# A Minibinder for the Leucine-Rich Face of a U-box Protein

A lone aspartate sat between two leucines, in a loop leading into a largely greasy strand. That was our site, on a U-box domain-containing protein from Emiliania huxleyi. Every structure and outcome here was computed, not measured, so real binding may differ.

The target: SAEEDGSGQVREAGEAQEASPLPEPPEIFVCPITQELMQDPVMATDGHTYERHAVERWFATRLTSPKTGAALDLALLLPNHAMRHQIIEWREAHGWK

The 82-residue starting binder: GEEEDEEELREFFRRNAGYFPGENPEEMYEEFRRYARRRGNPRRLLEILKKIDLKDPENREELKRFMRRIIRERRRRRRRRQ

A model of the two together, with the target as the first chain:
């Protein structure tokens, strides 16, 4: 029965109903395999970026896209430096790590 | 077509030979072309290579590591022939 009393609350959109106690990282910075913020983002030939250790483990058993399941042409993994820097900035803005 | 894509691949290695001292750009091209034909489409390989910032030494090392891997795989395939 506790309702908001307008003590400075001006939230009108319904999205506030699911307010998370902590900010969540942008989905584009989250590894599709680990579901965690990436520390060493690498791009595979499917065009998606993954945590390096996770996609290396995935490729040790099968050369398929972890995101789509489709067969991949190459096991080449390239560092995604732009995303790495963006993730570092996001971490610093929202806390350490 | 495919021939245009392969010529672009050759030109890529020729144009960027300065980033790979000690490597033969024609040999690099031939290894990548063989690999692309076996695995898939040379156009896809070319698209991936063009996105690599070769001014970054870490990217150059990753590409060299990949090249060594495909050479070792080719050598292993030849040895299985008795």
């Amino acid at each position: 029965s506790a309702e908001e009393d307008g003590s400075g609350q001006v939230r009108e959109a319904g999205e506030a109903q699911e307010a998370s106690p902590l900010p969540e990282p942008p989905e584009i910075f989250v590894c599709p395999i680990t579901q965690e913020l990436m520390q060493d983002p690498v791009m595979a030939t499917d065009g998606h970026t993954y945590e390096r250790h996770a996609v290396e483990r995935w490729f040790a058993t099968r050369l398929t896209s972890p995101k789509t399941g489709a067969a991949l042409d190459l096991a080449l993994l390239l560092p995604n430096h732009a995303m790495r820097h963006q993730i570092i900035e996001w971490r610093e803005a929202h806390g350490w790590k | 077509g495919e021939e245009e894509d392969e010529e672009e691949l050759r030109e890529f290695f020729r144009r960027n030979a300065g980033y790979f001292p000690g490597e033969n750009p024609e040999e690099m091209y031939e290894e990548f072309r063989r690999y692309a034909r076996r695995r898939g489409n040379p156009r896809r390989l070319l698209e991936i290579l063009k996105k690599i910032d070769l001014k970054d030494p870490e990217n150059r090392e990753e590409l060299k590591r990949f090249m060594r891997r495909i050479i070792r795989e080719r050598r292993r395939r030849r040895r299985r022939r008795q």

Each round mutated the best design so far, the parent.

## The binder's fourth helix and its neighbours

The starting binder had no reliable pose, so its residues had no contacts we could trust. Round one tried D56L/E58L, replacing acids in a loop and in the fourth helix with leucines. Predicted affinity decreased. The placement stayed uncertain, leaving no contacts to explain why.

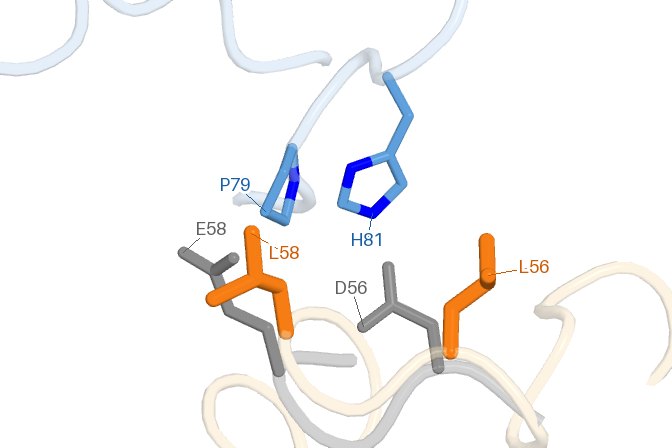
Binder mutations D56L/E58L near the target's Pro79 and His81, with old side chains gray, new ones orange and target residues blue. Dashes in these pictures mark polar contacts in a single prediction; the discussion ignores those that don't recur across predictions.

Round two paired the same loop leucine with a second-helix methionine, Y35M/D56L. Predicted binding was essentially unchanged, and the binder remained unplaced.

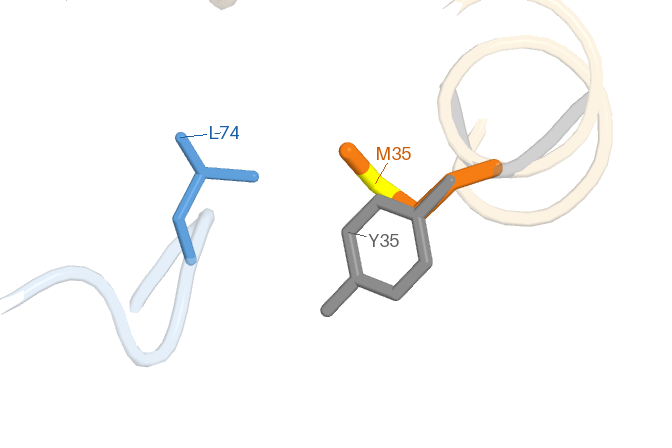
Y35M near target Leu74, with the old binder overlaid on the new pose.

Next came I52P/E62D, stiffening the loop and shortening a fourth-helix acid. This scored below the parent, again without a dependable pose.

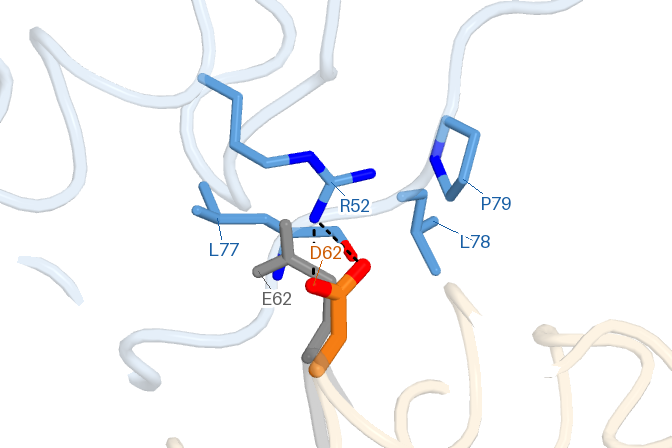
E62D near target Arg52, Leu77 and Leu78, with the old binder overlaid on the new pose.

In round four, E58H/N59M put a ring and a hydrophobic chain early in the fourth helix. The pair was predicted to impair binding, and no clear interface formed.

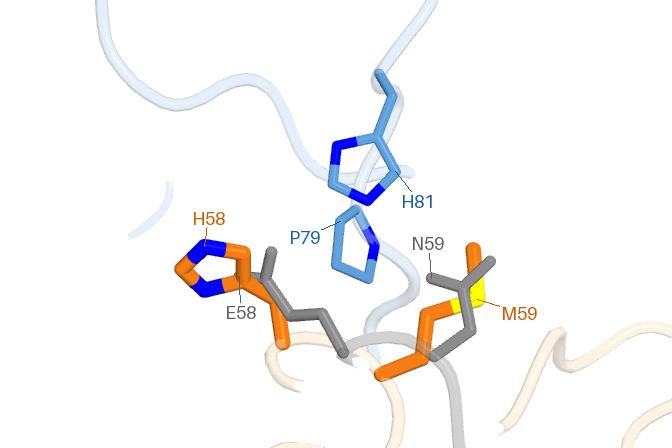
E58H/N59M near target Pro79 and His81.

Round five, N59D/E62Q, moved a negative charge about one helical turn. Predicted affinity fell, with the docking still unresolved.

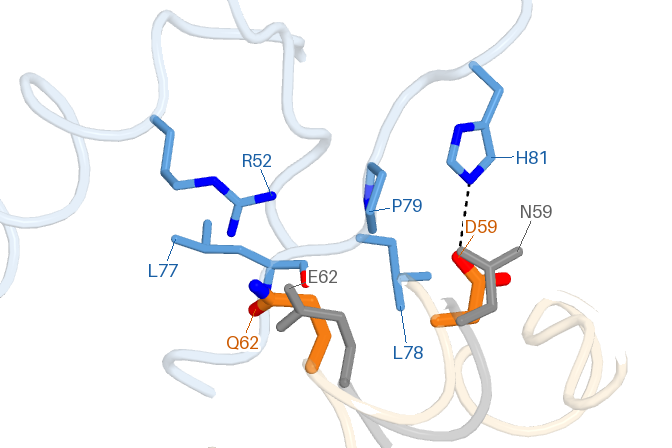
N59D/E62Q near target Arg52, Leu77, Leu78 and His81.

With E62M/F66Y, round six exchanged an acid for methionine and added a hydroxyl to a ring. It scored below the parent and gave no trustworthy contacts.

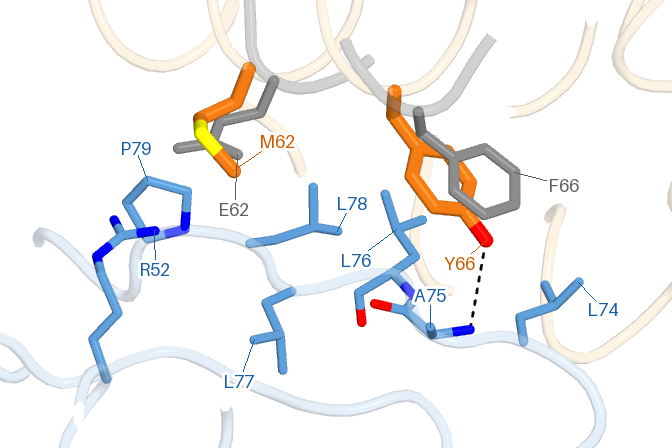
E62M/F66Y near target Arg52 and the stretch from Leu74 to Pro79.

Round seven combined the shorter acid with an aromatic replacement for arginine, E62D/R69F. Binding was predicted to weaken, and the pose stayed doubtful.

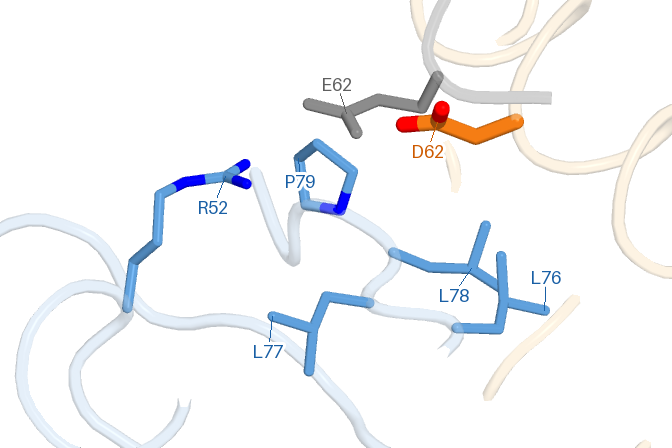
E62D near target Arg52 and Leu76 through Pro79.

Round eight, R39I/E58K, removed a second-helix charge and reversed one in the fourth. Predicted affinity decreased, for no visible reason. We still had the starting binder as parent.

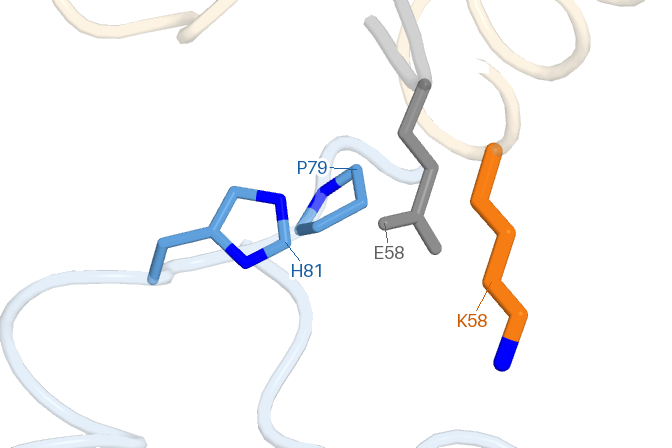
E58K near target Pro79 and His81.

## Around the target's Leu74 and Arg52

Round nine introduced L45I in the third helix and R76E in the fourth, where neither old residue had an established partner. This was predicted to improve binding, and it became the parent.

Now we had a pose. The binder's Ile45 rested against the target's Leu74, while its Glu76 made no lasting contact. Isoleucine may have fitted that leucine better, or the charge reversal may have eased repulsion in the binder's arginine-rich tail. The pairing could not separate them.

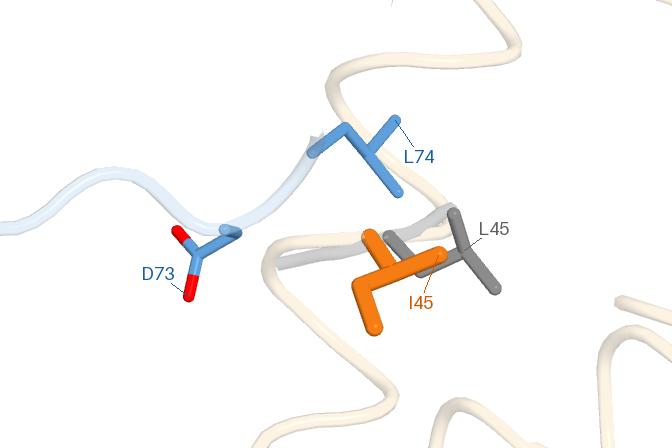
L45I beside target Asp73 and Leu74, with the old binder overlaid on the new pose.

Round ten tested E62Q/R69M. The binder's Glu62 had formed a salt bridge with the target's Arg52 and leaned on Leu77, while its Arg69 grazed Ala75. Predicted affinity decreased sharply, and the pose dissolved. Losing the salt bridge while binder Arg65 remained near target Arg52 may have hurt, though the methionine could also have mattered.

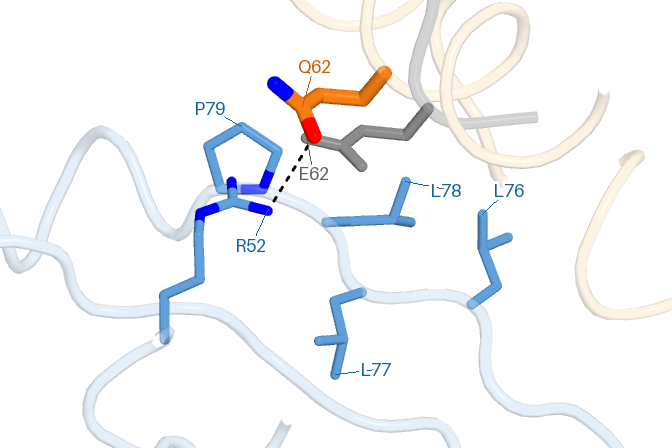
E62Q near target Arg52 and Leu77.

Round eleven was E8Q/Y35N. The binder's Glu8, in the first helix, had no regular partner. Its Tyr35 had hydrogen-bonded to the backbone of target Asp73 and packed against Leu74. The variant scored below the parent.

Gln8 stayed out of the interface, and Asn35 only brushed Leu74. The binder's Phe32 reached that leucine, but its Ile52, Asn59 and Glu62 lost hold of target Leu76, Leu78 and Leu77, respectively. Asparagine was probably too short to do the tyrosine's two jobs.

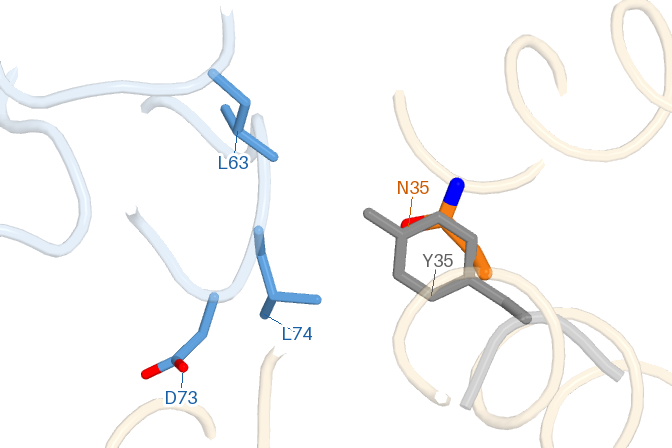
Y35N near target Leu63, Asp73 and Leu74.

## Along the target's leucine stretch

In round twelve, F66A/R69H, the binder's Phe66 had lain across target Leu74, Ala75 and Leu76, and its Arg69 had just reached Ala75. The pair was predicted to improve binding greatly, and we carried it forward.

Ala66 still met both leucines, and His69 settled against Ala75. The binder's Phe32 and Ile70 gained contact with Leu74 as its Ile45 and Ile48 lost it. Removing a bulky ring plausibly let the helix seat better, although histidine's packing could share the credit.

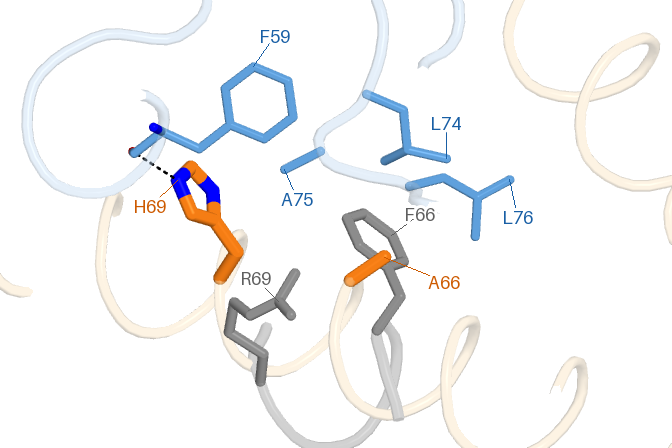
F66A/R69H beside target Phe59, Leu74, Ala75 and Leu76.

Round thirteen tried E62P/R65A. The binder's Glu62 still paired with target Arg52 and touched Leu77, while its Arg65 sat close to that same positively charged Arg52. Predicted affinity increased, giving us a new parent.

Pro62 packed against both Leu77 and Leu78, Ala65 had no steady partner, and binder Glu58 came to rest on target His81. So the salt bridge was dispensable here, perhaps because the repelling arginine left with it and a compact nonpolar ring suited the leucines.

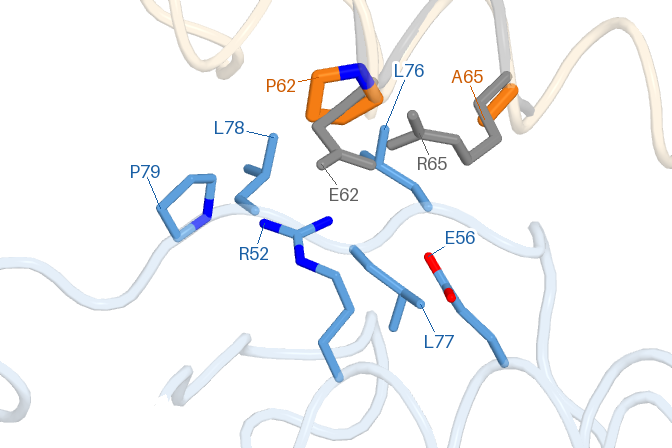
E62P/R65A near target Arg52, Leu77 and Leu78.

## The Asp73 loop and adjoining strand

Round fourteen made Y35N/K51S. The binder's Tyr35 still held the target's Asp73 backbone and Leu74, whereas its third-helix Lys51 had no stable contact. This scored far below the parent.

Neither new residue engaged the target. The binder's Arg39 lost its hydrogen bond to the Leu72 backbone, and its Arg44 and Ile48 came off Asp73, although its Glu58 gained a hydrogen bond to His81. The tyrosine may have been bracing its neighbours against the loop.

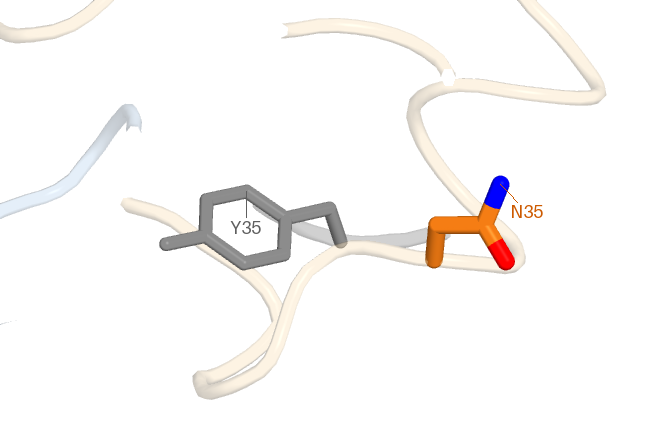
Y35N, with the old binder overlaid on the new pose and no target residue close enough to draw.

Round fifteen, Y35N/I70V, replaced that tyrosine and trimmed binder Ile70, which had also packed against target Leu74. These mutations were predicted to impair binding.

Asn35 had no persistent contact, and Val70 skimmed target Ala60. The fourth helix apparently shifted: binder Met67 met Leu74, Ile71 met Thr61, and Arg72 formed a backbone hydrogen bond with Ala60. Meanwhile, binder Arg39, Ile48 and Pro62 let go of Leu72, Asp73 and Leu77, respectively. Every Asn35 variant had scored below its parent, implicating that mutation without isolating it.

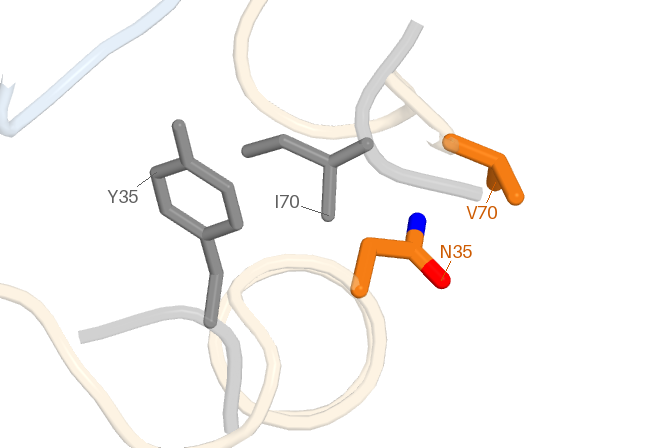
Y35N/I70V, with the old binder overlaid on the new pose and no target residue within drawing range.

Round sixteen was P62V/A66F. The binder's Pro62 had nestled against target Leu77 and Leu78, and its Ala66 against Leu76. Predicted affinity dropped steeply, and no reliable pose remained. Phenylalanine had been tolerated earlier, but may have crowded this arrangement, and losing the proline may have contributed.

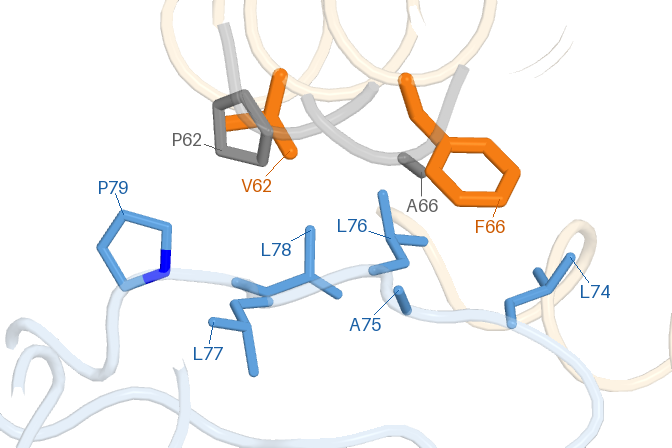
P62V/A66F beside target Leu74 through Pro79.

## The whole interface

The best design came from round thirteen and carried L45I/E62P/R65A/F66A/R69H/R76E. It scored far above the start, with a confidently modelled interface.

Its sequence: GEEEDEEELREFFRRNAGYFPGENPEEMYEEFRRYARRRGNPRRILEILKKIDLKDPENREPLKAAMRHIIRERRERRRRRQ

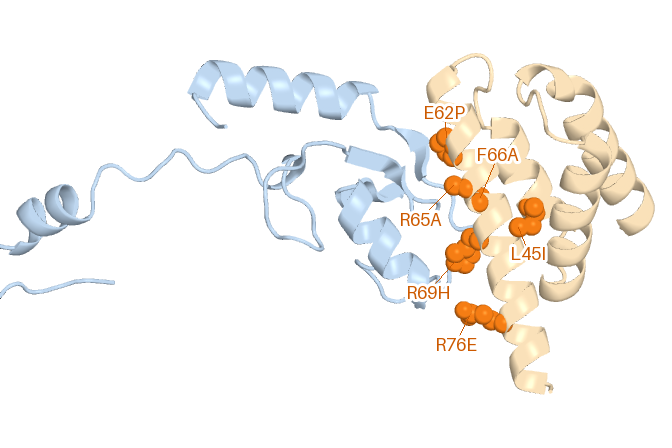
The final complex, with the target pale blue, the binder pale orange and side chains that differ from the start as orange spheres.

What did this target want? The predictions favored a hydrophobic cradle for its Leu74, built from binder Phe32, Tyr35, Ile45, Ile48 and Ile70. The neighbouring loop took long polar side chains: binder Tyr35 and Arg39 hydrogen-bonded to the backbones of Asp73 and Leu72, and Arg44 formed a salt bridge with Asp73.

Along the target's Leu76 to Leu78, the predictions favored compact nonpolar residues, binder Pro62 and Ala66, supported by Ile52 and Asn59. The binder's His69 supplied a polar ring that hydrogen-bonded to the target's Phe59 backbone and packed against Phe59, Leu63 and Ala75. At the other end, binder Asp56 hydrogen-bonded to target His81, and Glu58 lay against it.

With the caution that mutations always came in pairs, the predictions argued against asparagine at binder position 35, renewed bulk at 66, and a positive charge facing the target's Arg52.